The target is a TonB C-terminal domain-containing protein from Novosphingobium.

Target sequence: MVCRPAGLGLTGTVRLAFRLDETGAPTHAQVVGPSGMAMLDRAALQALRRAAPFPAPPEDMRPGIEDFEVEIRFG

Starting binder sequence: GSSSVSLTLRVRPRGEEGEREFRFRFRFEERDREPLDEHLRRAMRVLRLFLRRFKELRRRIERDPRPEDIRELEELERYIRRRFQ

Predicted structure:
Amino acid sequence: MVCRPAGLGLTGTVRLAFRLDETGAPTHAQVVGPSGMAMLDRAALQALRRAAPFPAPPEDMRPGIEDFEVEIRFG
Amino acid sequence: GSSSVSLTLRVRPRGEEGEREFRFRFRFEERDREPLDEHLRRAMRVLRLFLRRFKELRRRIERDPRPEDIRELEELERYIRRRFQ
Repeated sequence: MVCRPAGLGLTGTVRLAFRLDETGAPTHAQVVGPSGMAMLDRAALQALRRAAPFPAPPEDMRPGIEDFEVEIRFG
Repeated sequence: GSSSVSLTLRVRPRGEEGEREFRFRFRFEERDREPLDEHLRRAMRVLRLFLRRFKELRRRIERDPRPEDIRELEELERYIRRRFQ
């Protein structure tokens, strides 16, 4: 329950960690800061995967050389 | 009424100290039903464009440090913090 479903009064913070491969797809994606609500945590992971592919860097800055962390706060 | 989603993206380049933090806030009207994955895609696109520019400037400065390039890097960092904190 993320954007519009958060209109059900749900609040919370989910923190995800991930990397990107050469196609811009997230790899090693995991919840590193759970919200306390498993459904919200799963929805955040699914949203990350649905948002792919992300723009990839040029080849001399190969994908997978950065660690990304996204914190999603609702409310 | 409205509600909001805040996204904080952190990037730690391999082999380098520190990390860059970018914050995005999205505000929703009751009739706006845009899902989180669209917000994530939009935020990541912006972040990746700025990270690409940061890396290009840093690489150029490392090879041939010039005051104008250093100033541009500082201005870009300041712009991102102001725009996306």

All structures and binding effects described here were computed, not measured in a laboratory.

## Mutant 1: L7A/L51R

With L7A/L51R in place, predicted binding fell below that of the starting binder, which remained the baseline. L7, on the binder's first strand, had rested against target V70 and I72, and L51, on its first helix, against target F68. The mutant could not be placed reliably on the target. Shrinking one leucine and charging the other probably cost hydrophobic contact, though neither swap was tested alone.

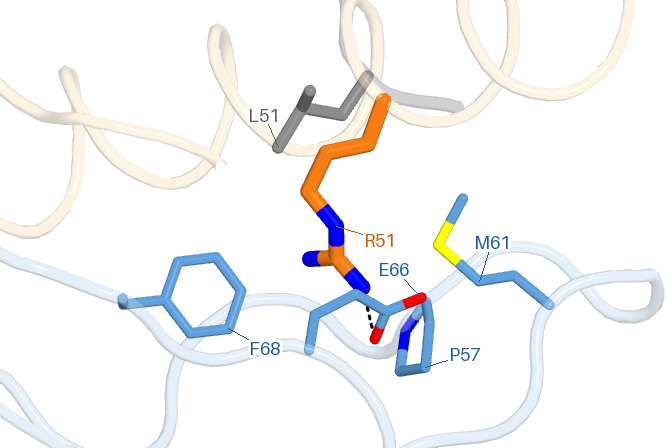
L51R near target P57, M61, E66 and F68, with the old side chain gray, the new one orange and target residues blue. Throughout, dashed lines are the polar contacts of just the one model drawn; the text counts only contacts that most of the models share.

## Mutant 2: V5I

The V5I swap left predicted affinity about the same and was not kept. On the binder's first strand, valine had leaned on target F74, whereas isoleucine only grazed target V70, E71 and I72. Elsewhere, binder R33 moved away from like-charged target R4, and binder K55 lost its salt bridge to target E66, changes that may have offset each other.

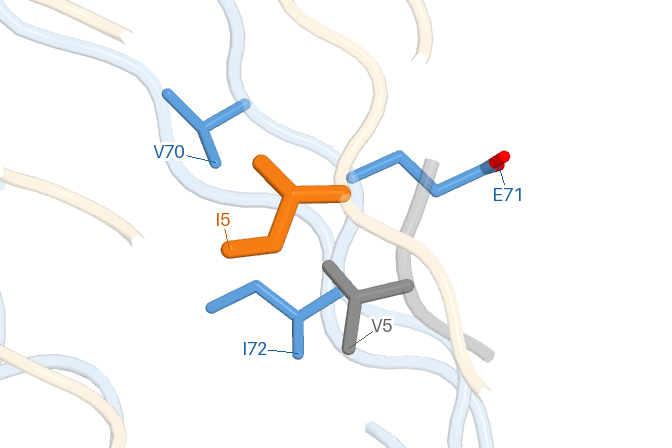
V5I near target V70, E71 and I72, with the old binder overlaid on the new pose.

## Mutant 3: S6I/V11M/M44V/R48F

Predicted binding after S6I/V11M/M44V/R48F was improved, and this mutant became the baseline. On the binder's helix, R48 had touched only target P55, but F48 nestled among target L20, P55, A56, P57, P58, M61 and F68. An aromatic ring suits such a nonpolar, proline-rich patch. Nearby, binder V44 kept the contact with target F54 and added P55.

On the binder's strand, I6 retained the backbone hydrogen bond to target R73, and M11 met target M61 and F68 where valine had met E66 and F68. The pose shifted, and the salt bridges from binder K55 to target E66 and binder R59 to target D60 disappeared. The gain belongs to the four swaps together.

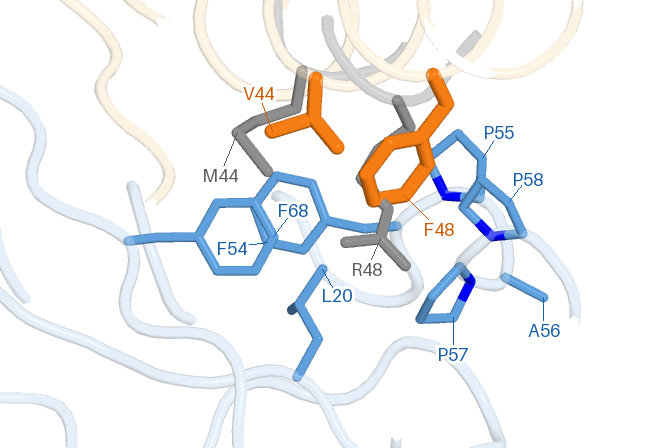
R48F and M44V with target L20, F54, P55, A56, P57, P58 and F68.

## Mutant 4: L7G

Consider L7G. Relative to the baseline, it lowered predicted affinity and was dropped. Binder L7 had pressed against target I72, but glycine scarcely reached target E71 and I72, and binder L47 also lost contact with target F68. Glycine removes the nonpolar side chain and makes a strand more flexible, and either could explain the loss.

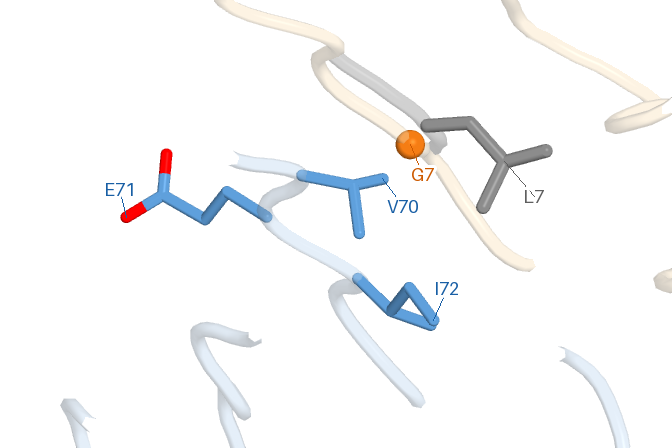
L7G beside target V70, E71 and I72.

## Mutant 5: S4D/R10P/R14N/V44K

Modelled binding under S4D/R10P/R14N/V44K was severely impaired, and the baseline stood. Binder S4 and R10 had made backbone hydrogen bonds to target G75 and E69 respectively, with R10 also forming a salt bridge to E69. Binder R14 had lain near target R19, and binder V44 against target F54 and P55.

No dependable pose emerged, so any explanation is inference. Proline cannot donate a backbone hydrogen bond for strand pairing, and lysine at 44 would bring a charge to a nonpolar surface.

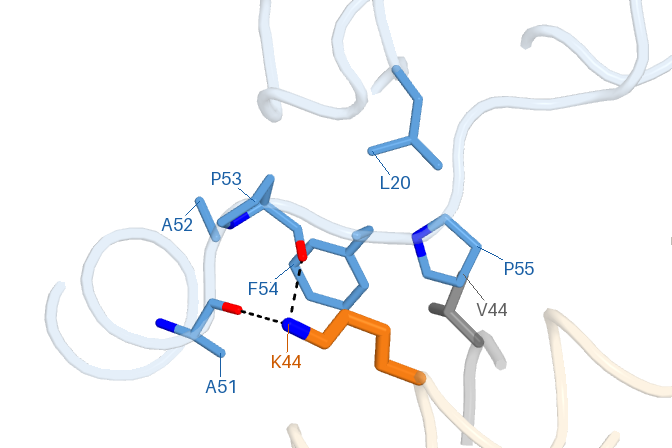
V44K with target L20, A51, F54 and P55.

## Mutant 6: R41K/F48M

With R41K/F48M in place, predicted binding fell, so neither swap was kept. Binder R41 had hydrogen-bonded to the backbone of target R50 and A51, while lysine merely rested on A51. Binder M48 still touched target P55, P57 and F68, but missed L20, A56, P58 and M61. Both helix positions gave up contacts, and either may have contributed.

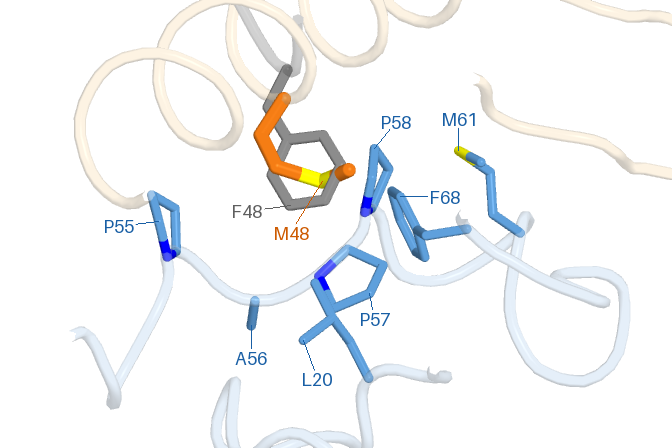
F48M among target L20, P55, A56, P57, P58, M61 and F68.

## Mutant 7: L7H/R52E

The L7H/R52E pair compromised predicted affinity and was discarded. Binder position 7 left target I72, and the histidine only brushed target E66, D67 and F68. Binder E52 touched target P58, as arginine had.

The strand slid by four residues, so that binder S2, S4 and I6 paired with the backbone of target R73, E71 and E69. Polar histidine may have suited the leucine's site poorly. New hydrogen bonds can thus reflect a displaced strand without any gain.

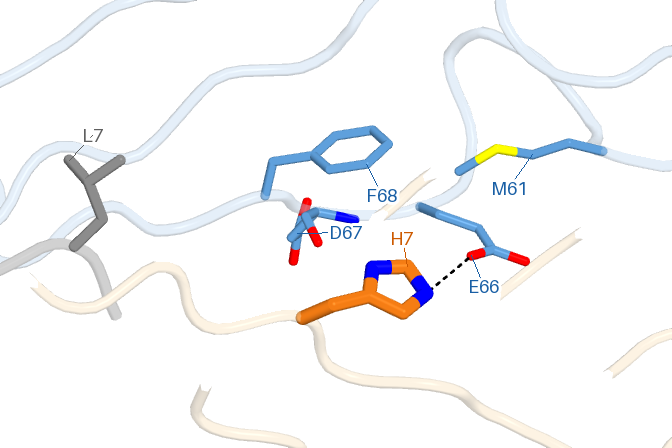
L7H near target M61, E66, D67 and F68, with the old binder overlaid on the new pose.

## Mutant 8: T8H/P13A

Consider T8H/P13A. Computed affinity was neither clearly raised nor lowered, and the baseline stayed. Binder T8 had paired with the backbone of target E71, whereas H8 paired with and lay against target E69. In the binder's loop, P13 had no lasting contact and A13 only skimmed target G64, while binder M11 gained contact with target I65. Backbone pairing survived with a new partner, which may explain the tolerance.

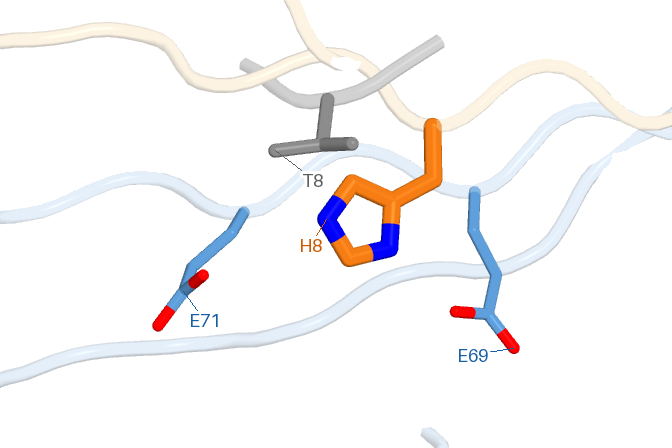
T8H near target E69 and E71, with the old binder overlaid on the new pose.

## Mutant 9: D37G/V44K

Predicted binding under D37G/V44K was greatly impaired, and both swaps were dropped. Binder D37 had lain against target A47, R50 and A51, and binder V44 against target F54 and P55, but the mutant had no trustworthy placement. Both mutants containing V44K fared very badly, suggesting that this patch disfavors a charge. That swap was never isolated, however, and glycine at 37 could also have destabilized the helix.

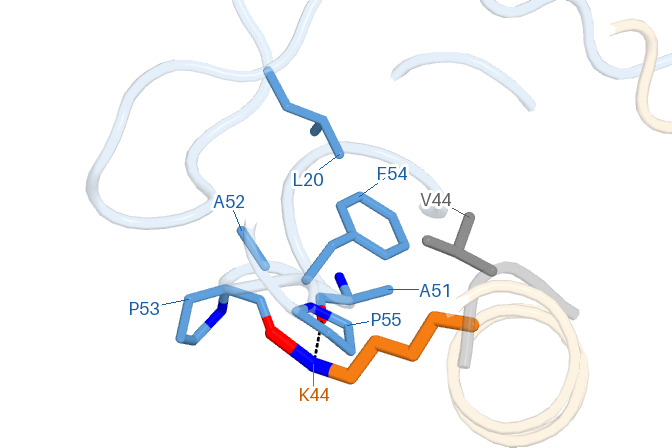
V44K beside target L20, A51, A52, P53, F54 and P55.

## Mutant 10: R14I/D37L

With R14I/D37L in place, modelled binding fell, leaving the baseline unchanged. In the binder's loop, position 14 traded proximity to like-charged target R19 for contact with target P63. Binder L37 touched target A47, R50 and A51, as aspartate had. Neither change looked harmful locally, but binder L36 and L40 both lost target A47, hinting that the helix sat less snugly.

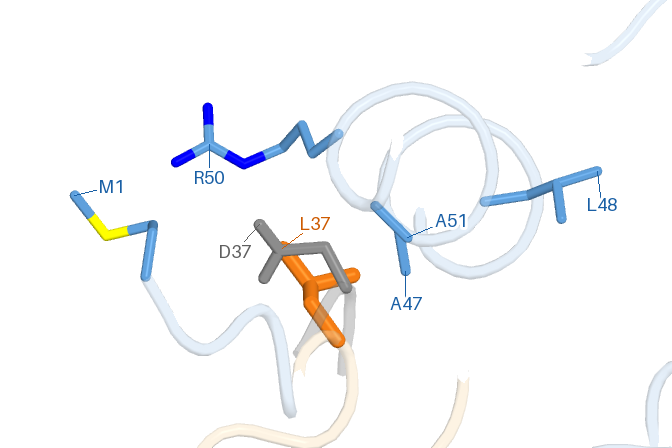
D37L with target A47, L48, R50 and A51.

## Mutant 11: L7V/K55D

The L7V/K55D pair weakened predicted affinity and was not retained. Binder V7 touched target V70 in place of I72. On the helix, K55 had formed a salt bridge with target D60, whereas D55 set a negative charge beside that carboxylate while touching target M61. Repulsion, the shorter side chain at 7, or both may have outweighed gains elsewhere, including a salt bridge from binder R14 to target E66.

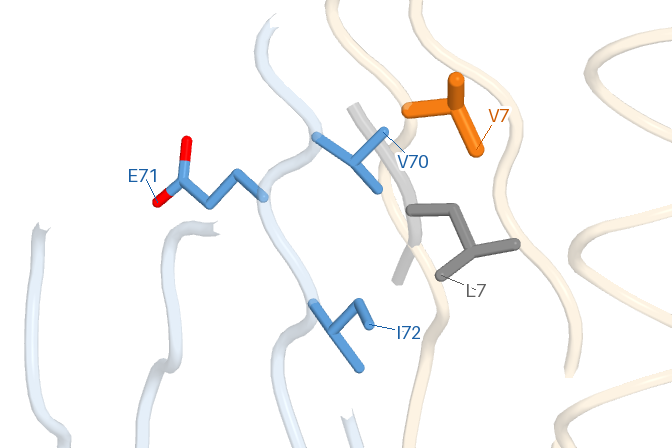
L7V beside target V70, E71 and I72.

## Mutant 12: D37Y

Predicted binding after D37Y was essentially unchanged, so the baseline kept its aspartate. Tyrosine met the same target residues, A47, R50 and A51, and binder R10 added packing against target E69. Binder position 37 therefore seemed to accept a bulky ring and to need no negative charge.

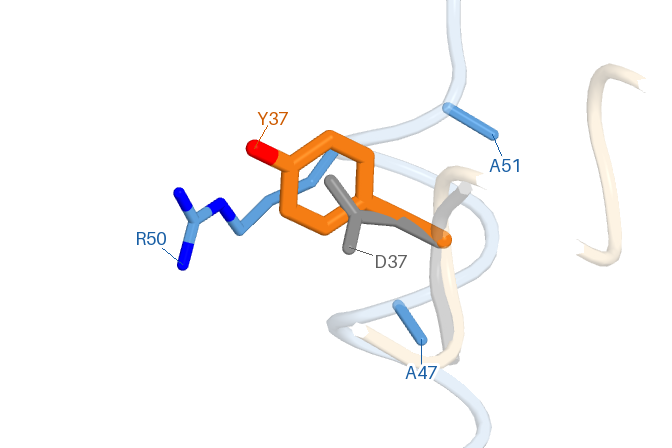
D37Y against target A47, R50 and A51.

## Mutant 13: S3Y/L36M

Consider S3Y/L36M. Expected affinity was lower than the baseline's, and the pair was set aside. Binder S3 had grazed target G75, and tyrosine made similarly faint contact with target R73 and F74. On the helix, M36 kept leucine's contacts with target A47 and I72 and added F74. These contacts do not explain the decline.

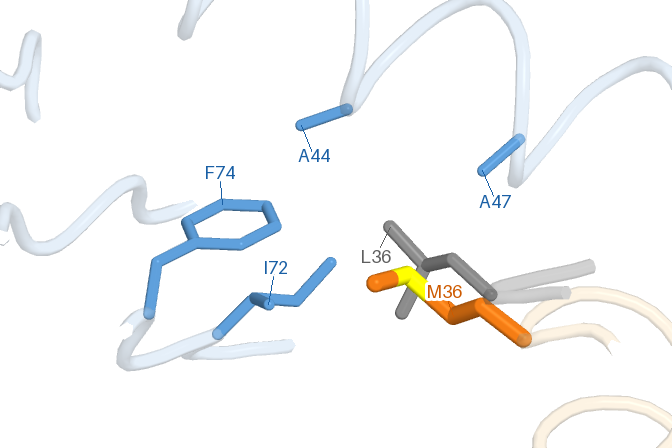
L36M with target A44, A47, I72 and F74.

## Mutant 14: R45P

Computed binding under R45P was impaired, and arginine stayed. Both side chains touched target P55, but in the mutant, binder F48 lost contact with target A56. Proline interrupts a helix's backbone hydrogen bonding, so it may have disturbed the seating of the aromatic ring one turn away.

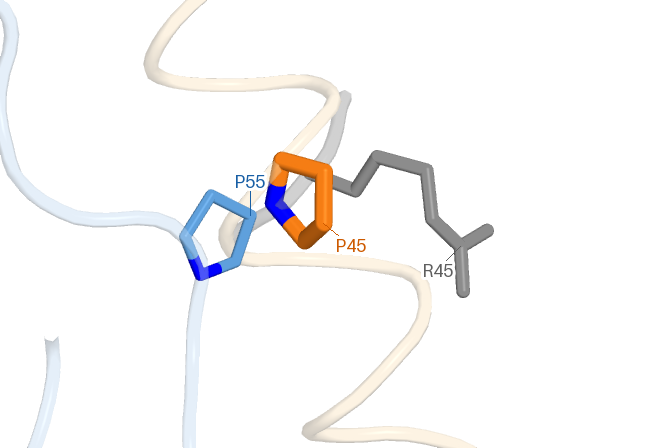
R45P beside target P55.

## Mutant 15: R41A

With R41A in place, predicted binding fell, and the swap was rejected. Alanine hardly reached target A51 and F54, and could not replace arginine's hydrogen bonds to the backbone of target R50 and A51. New contacts from binder R14 to target I65 and binder E30 to target A6 did not compensate. Together with mutant 6, this suggests that arginine's guanidinium group is well matched to those backbone carbonyls.

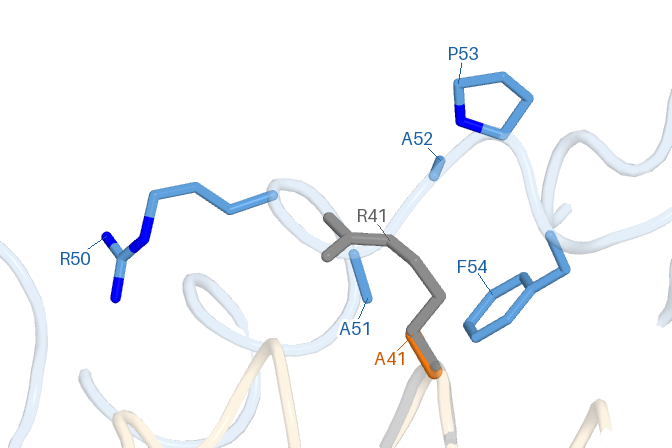
R41A with target R50, A51, A52, P53 and F54.

## Mutant 16: V5I

The V5I swap, made this time on mutant 3, boosted predicted affinity and joined the baseline. Binder V5 had rested on target F74, whereas isoleucine only brushed target I72, so the contacts do not account for the gain. The same swap had been neutral in the starting binder, suggesting that its effect depended on the surrounding sequence.

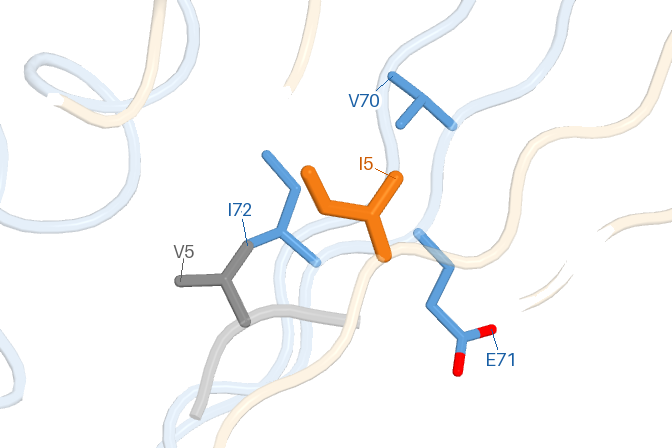
V5I near target V70, E71 and I72, with the old binder overlaid on the new pose.

## Mutant 17: S4T/K55L

Predicted binding after S4T/K55L was greatly improved, and both swaps were kept. In the previous baseline, binder S4 had only skimmed target R73, but T4 formed a backbone hydrogen bond with it, perhaps helped by threonine's preference for strands. Binder K55 had by then scarcely touched target D60, whereas helix-favoring leucine settled against it.

The gain came despite the loss of binder R10's salt bridge to target E69, and of contacts from binder L40 and L47 to target V70 and F68 respectively. Neither swap can be credited alone.

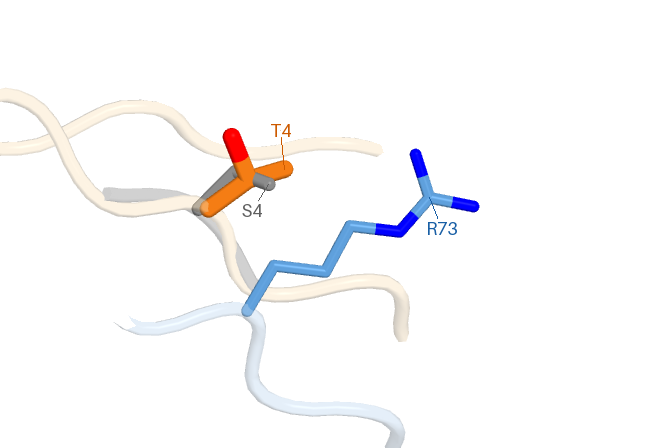
S4T beside target R73.

## What the predictions favor

Mutant 17 was the best design overall, with predicted binding far better than the start's. It carried S4T/V5I/S6I/V11M/M44V/R48F/K55L.

Final binder sequence: GSSTIILTLRMRPRGEEGEREFRFRFRFEERDREPLDEHLRRAVRVLFLFLRRFLELRRRIERDPRPEDIRELEELERYIRRRFQ

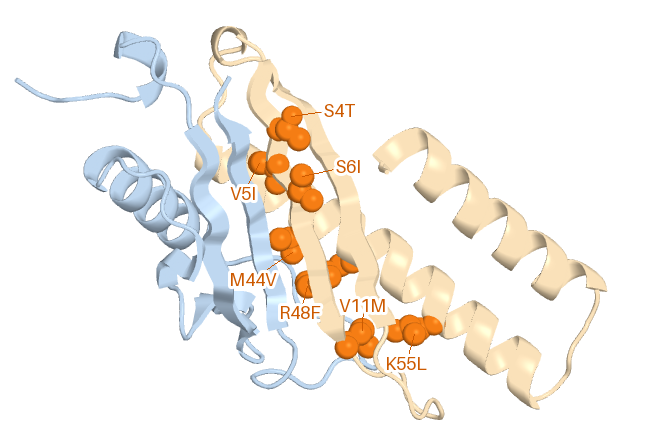
The final complex, with the target pale blue, the binder pale orange and side chains that differ from the start as orange spheres.

The predictions favor a binder that pairs a strand with the target's strand and lays a helix across the adjoining nonpolar surface. In the final model, binder S2, T4, I6, T8 and R10 bonded to the backbone of target G75, R73, E71, E69 and D67, a register two residues from the start's. Strand-friendly threonine and isoleucine appear to suit this segment, with nonpolar L9 and M11 against target M61. Leucine is the safest choice at binder position 7, since every mutant replacing it fared worse, although it was not among the final contacts.

On the binder's helix, the predictions favor an aromatic ring at 48 for the target's proline-rich loop, a nonpolar side chain at 44 for target F54, and arginine at 41 for the backbone of target R50 and A51. Leucines at 36, 40, 51 and 55 extend the packing, while 37 accepts aspartate or tyrosine. They argue against glycine at 7, alanine at 41 and proline at 45 and, on the evidence of combined swaps only, against proline in the pairing strand, lysine at 44 and a negative charge at 55 beside target D60.